# Editing a minibinder against a NusA-like factor

The target, a NusA-like transcription termination signal-binding factor from Candidatus Thermoplasmatota: MLNLVKRTITEEDLTYINYFETLFGSEVLSFHKDPERNLIVYVLKPGEARRIVLFRKKLLDKLKRLLKKNVLLLEYNPDLEQFILNIFFQIKVKKVSIENGKNGYRITVYVDPLQKGKAIGRDARNIKLAKEILSAYHNVESLVIV

The starting design, a 79-residue minibinder: GFRRFLNITEEEFWALKRQFSAVIREARREIRAAGSEAEKEAIRARAAERFREIAAARGRSPEFADFLFEFYFKVGRLQ

Backbone model:
Amino acid sequence: MLNLVKRTITEEDLTYINYFETLFGSEVLSFHKDPERNLIVYVLKPGEARRIVLFRKKLLDKLKRLLKKNVLLLEYNPDLEQFILNIFFQIKVKKVSIENGKNGYRITVYVDPLQKGKAIGRDARNIKLAKEILSAYHNVESLVIV
Amino acid sequence: GFRRFLNITEEEFWALKRQFSAVIREARREIRAAGSEAEKEAIRARAAERFREIAAARGRSPEFADFLFEFYFKVGRLQ
């Protein structure tokens, strides 16, 4: 379903973005929220999420406490298939199919049948968030879990 | 108020942010190499001018650029 209402950036969003960049010295490429899960997602340059988790974990934990939010770090990748795999890192992805549709990519992510529910998420929250993240970088017509 | 200066779409904001981030990275590099406070002040002034140029190219006022420079990107606090 298309969201025809364009959202404006809020002062709160700028605070979350600026605080992260000041604290870690890392550029935030995009920023996404899932209020239902009290979740903030920062998409970072390749290697930056790994660096923070490996060498700055205590500081990341401090950020989570300060924001009172769950925080997810994802890495952008110029290879679309790899970026999709980064987004679905908790799922055993069998295959990714990427086709050109009229209004953008038609993406199918093939997963273990036992993990299909996890990949879609409650009320389709996970797949909606994944599509939002991909759409910040590409024209995405559809994203489907099979 | 705040809405007057930051009433922009997410799409426009992220496009502007990519350009502003490049300005900030360069300013930080220059300040690290600066030998005096006068040089740092000049670097900050050039960065502020770059923000204004970027904003103007998108039809935004110099006051908009100055607000982002000082209050959200905190470039004026570069040491």
């Amino acid at each position: 379903m298309l969201n025809l209402v364009k959202r404006t950036i809020t002062e709160e969003d700028l605070t979350y973005i600026n605080y992260f960049e000041t604290l870690f010295g890392s550029e935030v490429l995009s920023f996404h929220k899932d209020p239902e899960r009290n979740l903030i997602v920062y998409v970072l340059k390749p290697g930056e999420a790994r660096r923070i988790v490996l060498f700055r974990k205590k500081l990341l934990d401090k950020l989570k406490r300060l924001l009172k939010k769950n925080v997810l770090l994802l890495e952008y990748n110029p290879d679309l298939e790899q970026f999709i795999l980064n987004i679905f890192f908790q799922i055993k992805v069998k295959k990714v199919s990427i086709e050109n549709g009229k209004n953008g990519y038609r993406i199918t992510v093939y997963v273990d049948p036992l993990q299909k529910g996890k990949a879609i998420g409650r009320d389709a929250r996970n797949i909606k968030l994944a599509k939002e993240i991909l759409s910040a970088y590409h024209n995405v017509e559809s994203l489907v879990i099979v | 108020g705040f809405r007057r200066f930051l009433n922009i779409t997410e799409e426009e904001f992220w496009a502007l942010k990519r350009q502003f981030s490049a300005v900030i990275r360069e300013a930080r590099r220059e300040i690290r190499a600066a030998g005096s406070e006068a040089e740092k002040e000049a670097i900050r002034a050039r960065a502020a001018e770059r923000f204004r140029e970027i904003a103007a190219a998108r039809g935004r006022s110099p006051e908009f650029a100055d607000f982002l420079f000082e209050f959200y990107f905190k470039v004026g606090r570069l040491q």

The site centres on a target helix running from E11 to L23, with hydrophobic residues such as L14 and I17 among polar ones such as N18 and E21. A loop, K6 to T10, precedes it, and another loop leads from it into a strand, L29 to F31.

All structures and outcomes here are computed, so however believable an effect seems, nobody has measured it. Each mutant is compared with the working design, the best found up to that point. At first this is the starting design, which has no reliable placement on the target and so no contacts we can trust.

## 1. I8P/E10N

What happens if the binder's loop residue I8 becomes proline and E10, in helix 1, loses its charge? The mutant ranks lower and is dropped. It has no dependable pose either, so contacts cannot tell us why.

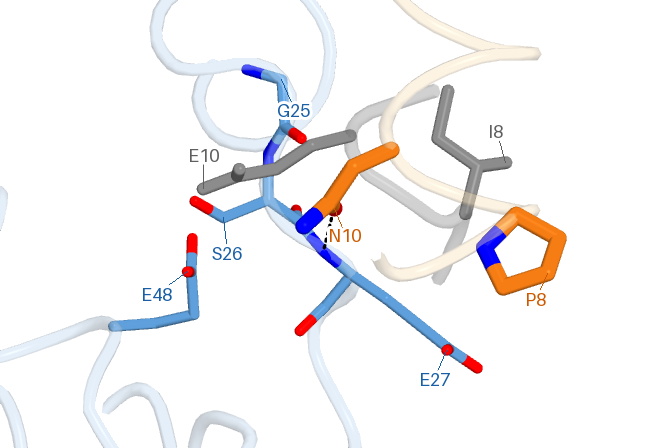
I8P/E10N near target G25, S26, E27 and E48, with the old binder laid onto the new pose; old side chains are gray, new ones orange and target residues blue. Each close-up shows one of several predicted models, with close polar atoms joined by dashes; the text goes by what most predictions agree on, which may be fewer bonds.

## 2. L6E

What does a charge do in place of the binder's loop leucine, L6? Predicted affinity falls, and the pose stays uncertain. Losing a hydrophobic side chain may matter, but no contact confirms it.

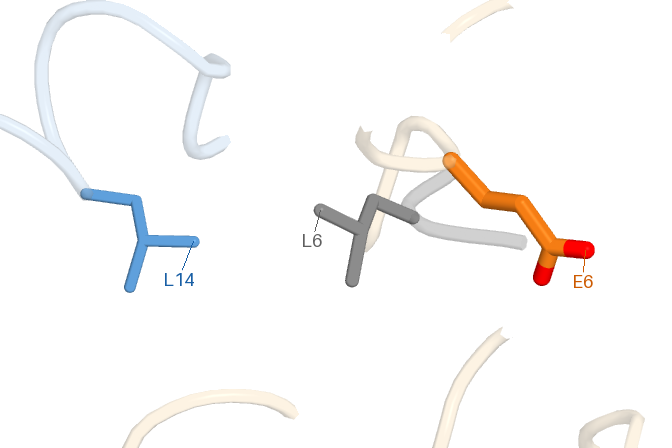
L6E beside target L14.

## 3. K17R

Does it matter which positive residue sits at position 17 in the binder's helix 1? Arginine is predicted to bind worse than lysine. Its broader charged group brings no settled pose, leaving the loss unexplained.

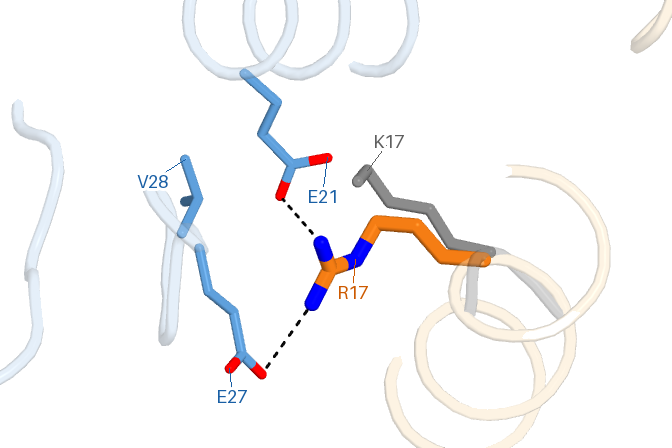
K17R near target E21, E27 and V28, with the old binder superposed on the new pose.

## 4. F2Y/T9W/E10W

Suppose the binder gains a hydroxyl at loop position 2 and two tryptophans where the loop meets helix 1? The set is predicted to be harmful. Large rings offer plenty of surface to bury, yet the binder finds no definite place on the target.

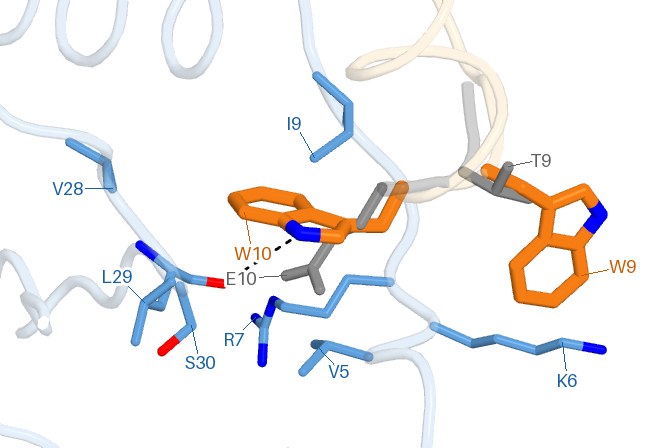
T9W and E10W near target K6, R7, I9 and V28, with the old binder superposed on the new pose.

## 5. E10W/F13L/S21L

How does helix 1 fare with tryptophan at 10 and leucines at 13 and 21? This mutant ranks lower. The helix is more hydrophobic, but the placement remains doubtful and no single edit can be blamed.

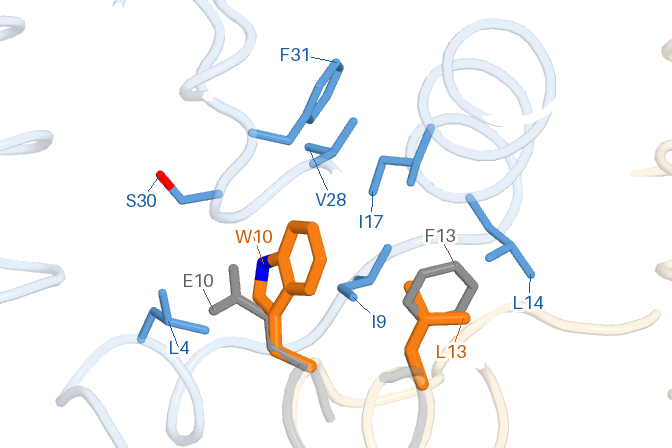
E10W and F13L near target I9, L14, I17 and F31, with the old binder superposed on the new pose.

## 6. L6P/F13N/K17E

What about a proline in the binder's loop, a polar residue at 13 and a reversed charge at 17? Together they are predicted to diminish binding. Two hydrophobic side chains are gone, though without a trustworthy pose that is only a possible reason.

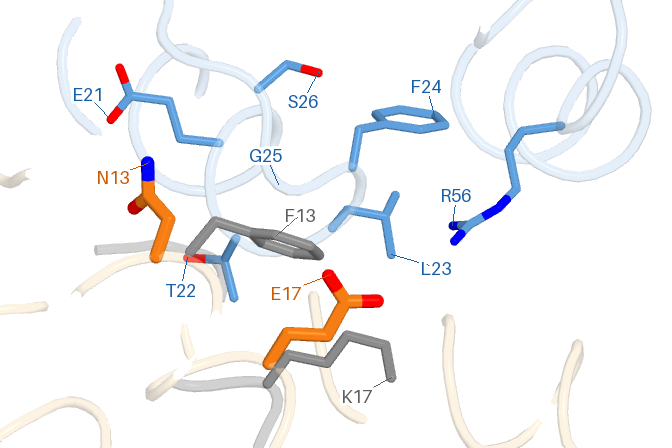
F13N and K17E near target E21, T22, L23 and F24, with the old binder superposed on the new pose.

## 7. F13L/S21H

How does leucine at binder position 13 do when paired with histidine at 21? Predicted affinity falls, again without a reliable pose. Every mutant lacking F13 has ranked lower so far, although each carried other edits. The starting design remains the working design.

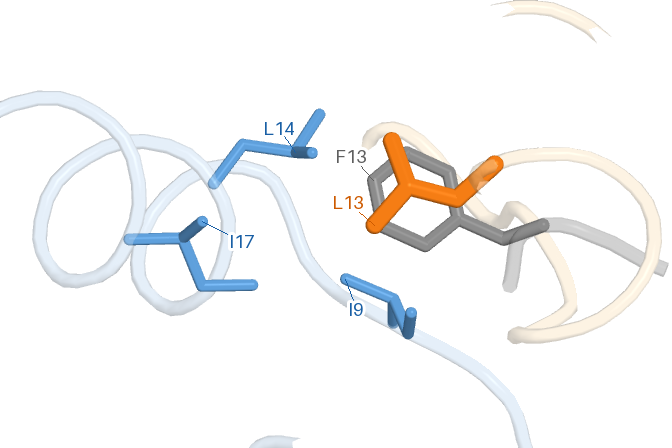
F13L beside target I9, L14 and I17.

## 8. R25F

What if an aromatic ring replaces R25, further along the binder's helix 1? The edit is predicted to be harmless, leaving the rank about the same. F25 only grazes target E21, perhaps too lightly to matter, and it is not kept.

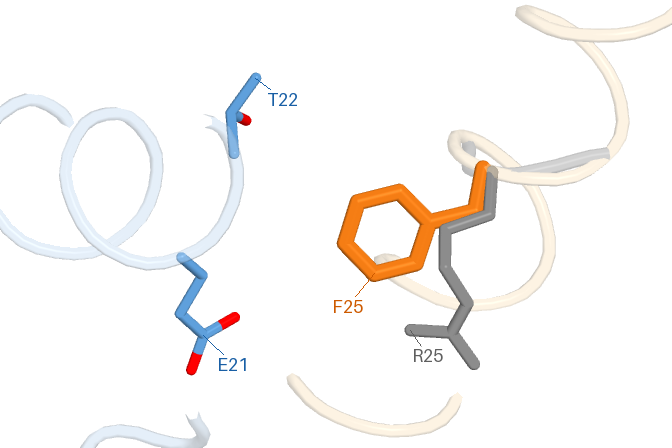
R25F near target E21 and T22, with the old binder superposed on the new pose.

## 9. K17H/F67Y/R77L

What follows from editing helix 1, helix 3 and the tail of this unplaced binder together? The combination is predicted to boost binding and becomes the working design.

Now there is a pose to read. Binder H17 rests against target I17 and hydrogen-bonds to E21. Binder Y67 lies against target E11 and hydrogen-bonds to it, while L77 makes no lasting contact. Histidine and tyrosine each combine a flat ring with a polar group, which plausibly suits this mixed surface, but neither edit is tested alone.

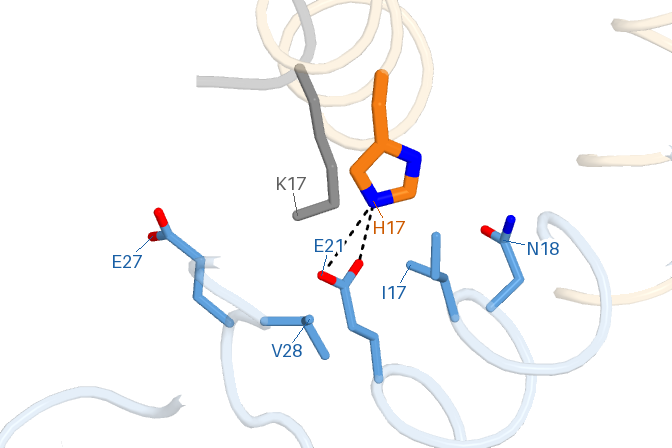
K17H among target I17, N18, E21, E27 and V28.

## 10. F13Y/F71I

Binder F13 nestles against target I9, L14 and I17, and F71 in helix 3 covers target E11, L14 and T15. What happens when the first gains a hydroxyl and the second loses its ring? Predicted affinity falls sharply, and the pose becomes unreliable. A hydroxyl may be costly to bury among hydrocarbons, and isoleucine may leave a gap over L14. Either could be responsible.

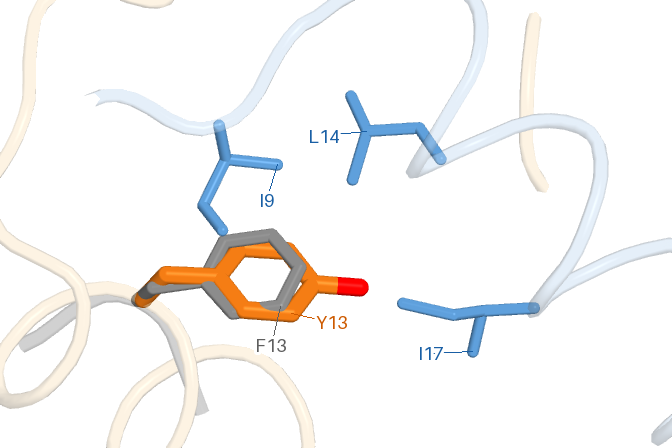
F13Y beside target I9, L14 and I17.

## 11. F2L/R3E/R18I

Binder F2 brushes target E11, and R3 brushes T10 and E11. Binder R18 forms salt bridges with target E21 and E27, leans on E27 and hydrogen-bonds to the backbone of V28. How does replacing all three turn out?

The mutant is predicted to bind far worse and loses its defined pose. Isoleucine cannot make arginine's polar bonds, and the new E3 may repel target E11. Both changes plausibly suit an acidic surface poorly.

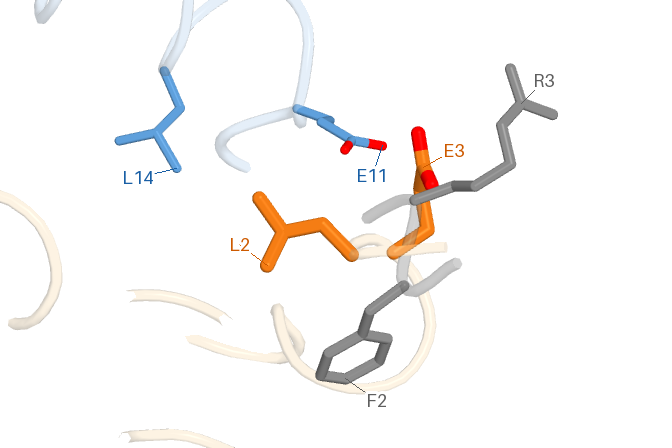
F2L and R3E near target E11 and L14.

## 12. R28Y/R58Q/L68M

Binder R28 in helix 1 and R58 in helix 2 have no persistent target contact, and L68 in helix 3 just reaches target L14. What do tyrosine, glutamine and methionine do here? They are predicted to be helpful, and all three are carried forward.

M68 now sits against target L14, perhaps because its long, flexible chain reaches further. Y28 and Q58 stay clear of the target. The binder's loop also shifts: R4 and L6 form backbone hydrogen bonds with target E11 and I9, respectively, while F5 gives up target I9 and L14 and meets T8. The credit cannot be divided.

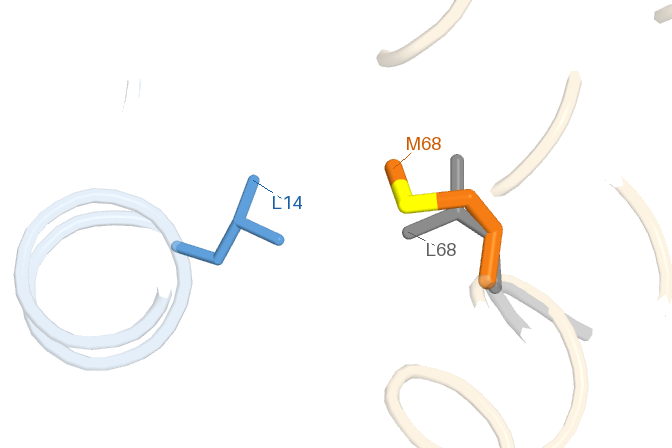
L68M beside target L14.

## 13. F5Y/E10I/E12H

Binder F5 lies against target T8 and T10, E10 rests on target R7 in a salt bridge, and E12 has no regular partner. How does a mutant with all three changed compare? It ranks lower.

Y5 loses its hold on the target, and H12 finds none. I10 touches target I9 and makes a backbone hydrogen bond with R7, but cannot pair with its charge. Binder T9 also leaves target L4 and K6. These losses probably outweigh the gains.

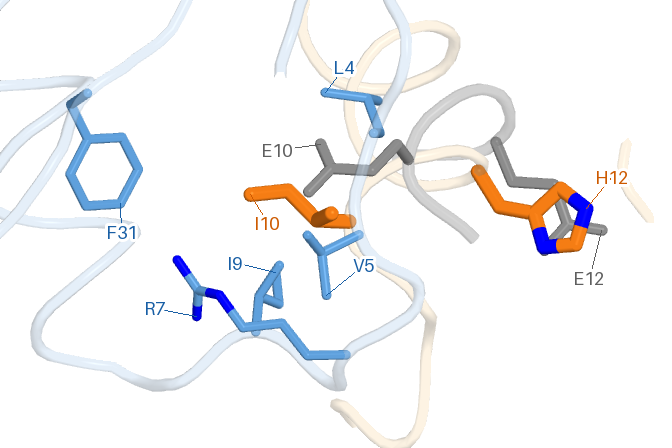
E10I and E12H near target L4, R7, I9 and F31, with the old binder superposed on the new pose.

## 14. R4Y/F13Y/Q79L

Binder R4 shares a backbone hydrogen bond with target E11, and F13 contacts target I9, L14 and I17. The terminal Q79 touches target T22 and hydrogen-bonds to its backbone. What comes of two tyrosines and a leucine?

They are predicted to diminish binding greatly, and no credible pose survives. F13Y has now appeared in two such collapses, which suggests, without proving, that this hydrophobic patch rejects a hydroxyl.

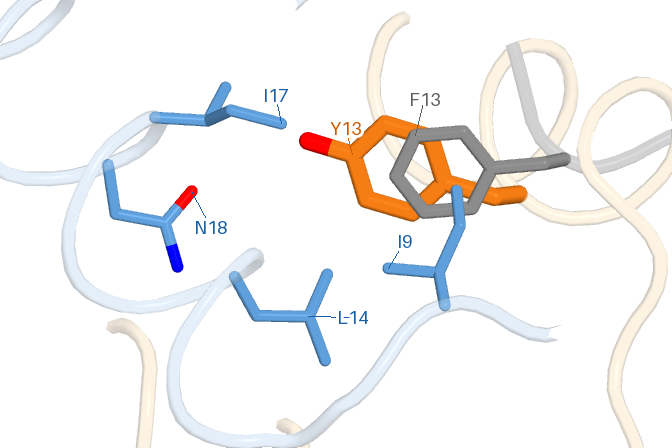
F13Y among target I9, L14, I17 and N18.

## 15. T9D/E10T

Binder T9 contacts target L4 and K6, and E10 has its salt bridge to target R7. What if the negative charge moves back one position? The pair is predicted to be harmful. D9 retains only K6, and T10 merely skims target N3 and R7. As with E10I, the salt bridge is gone, which hints that glutamate's charge and reach matter at position 10.

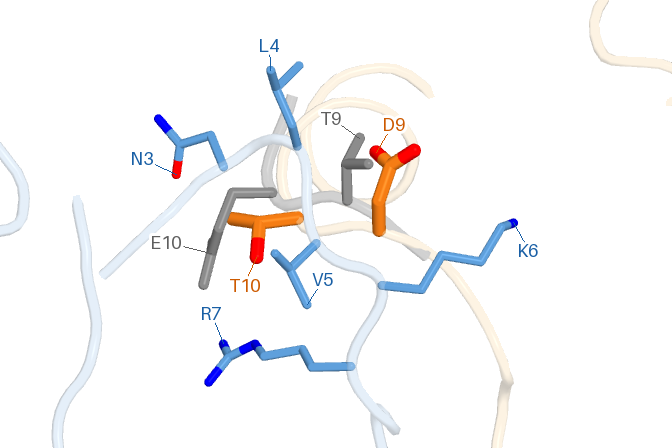
T9D/E10T near target N3, L4, K6 and R7.

## 16. Q79L

What does leucine do by itself in place of binder Q79, which touches and hydrogen-bonds to target T22? Predicted affinity is essentially unchanged, and the edit is not adopted. L79 keeps the contact without the hydrogen bond, so that bond appears dispensable. The collapse in mutant 14 therefore points more toward R4Y or F13Y.

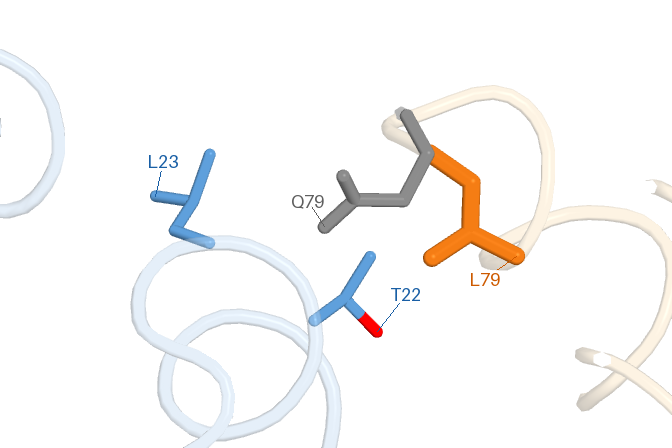
Q79L beside target T22 and L23.

## 17. A15P

Binder A15, in helix 1, makes no sustained target contact. What does a proline do there? The mutant ranks higher and becomes the working design.

P15 does not engage the target either, but nearby contacts change. Binder L6 meets target E11, and binder I8 and E10 gain backbone hydrogen bonds with target I9 and R7, respectively. Binder R4 loses its backbone bond, and F5 leaves target T8 and T10. Proline often bends a helix and may reposition this segment. Mutant 13 gained the same two backbone bonds yet ranked lower, so they are not the whole explanation.

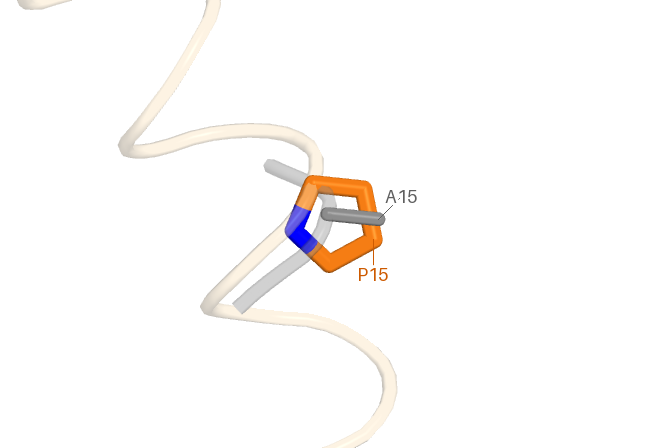
A15P, with no target residue close enough to draw.

## 18. W14M/Y72F

Binder W14 presses against target I17, and Y72 in helix 3 against target N18. How does the design respond to a slimmer side chain at 14 and no hydroxyl at 72? It ranks far lower, and its placement becomes uncertain. Methionine probably cannot replace tryptophan's broad face, although losing a polar group beside N18 could also contribute.

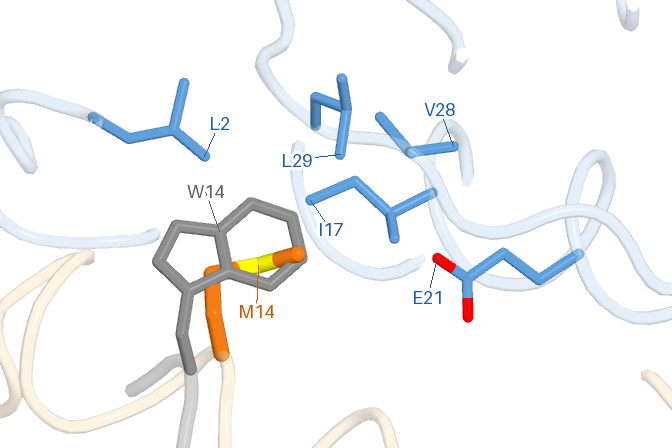
W14M near target L2, I17, E21, V28 and L29.

## 19. F20W/V75P

Binder F20 in helix 1 has no consistent target contact, while V75 in the tail lies against target N18 and Y19. What do a larger ring and a proline bring? Predicted affinity rises, and both edits are kept.

Neither new residue holds a contact with the target. Instead, binder W14 extends onto target S30 and F31, and binder S21 hydrogen-bonds to target E21. Binder H17 leaves target I17, and F71 leaves T15 and N18. The benefit seems indirect, perhaps a reseating of the helices, and cannot be assigned to either edit.

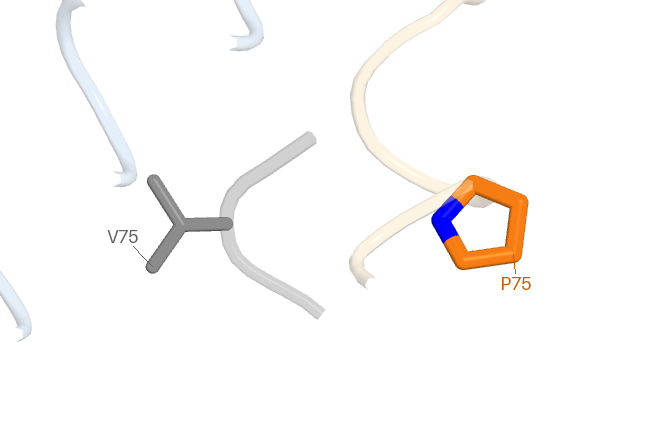
V75P with the old binder superposed on the new pose, and no target residue close enough to draw.

## The final design

Mutant 19 is the best overall. It carries A15P/K17H/F20W/R28Y/R58Q/F67Y/L68M/V75P/R77L, has a confidently modelled interface and is predicted to bind far better than the starting design.

Its sequence: GFRRFLNITEEEFWPLHRQWSAVIREAYREIRAAGSEAEKEAIRARAAERFREIAAAQGRSPEFADYMFEFYFKPGLLQ

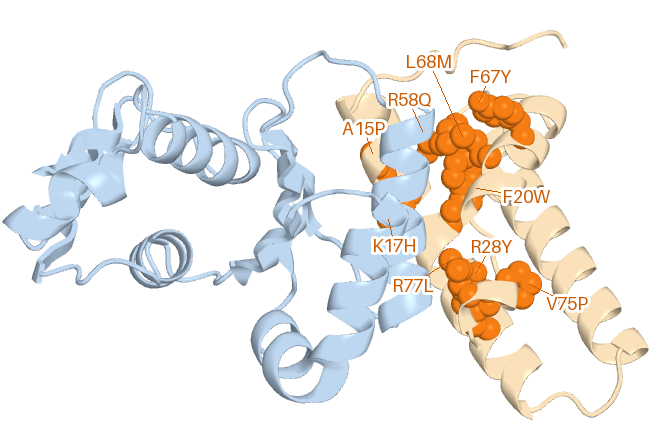
The whole final complex, with the target pale blue, the binder pale orange and side chains that differ from the start as orange spheres.

## What this target wants

The predictions favor hydrophobic cover for target I9, L14 and I17. Binder L6, F13, M68 and F71 converge on L14, with L6 and F13 also reaching I9. Binder F13 and W14 cover I17, and the broad ring of W14 continues across target V28, S30 and F31.

Around that core, they favor matched polar partners. Binder E10 pairs with target R7, while the backbones of binder I8 and E10 bond to the target's loop. Binder H17 and S21 hydrogen-bond to target E21, Y67 to target E11, and Y28, in the final pose, to target T22. Binder Y72 rests against target N18, and L77 against Y19 and T22. Residues off the interface can matter too, as proline at 15 suggests.

The predictions disfavor a hydroxyl at binder position 13, smaller side chains at 14 or 71, removing the charge at 10 or 18, and placing an acid near target E11. These warnings come from mutants with several edits, so each remains an inference.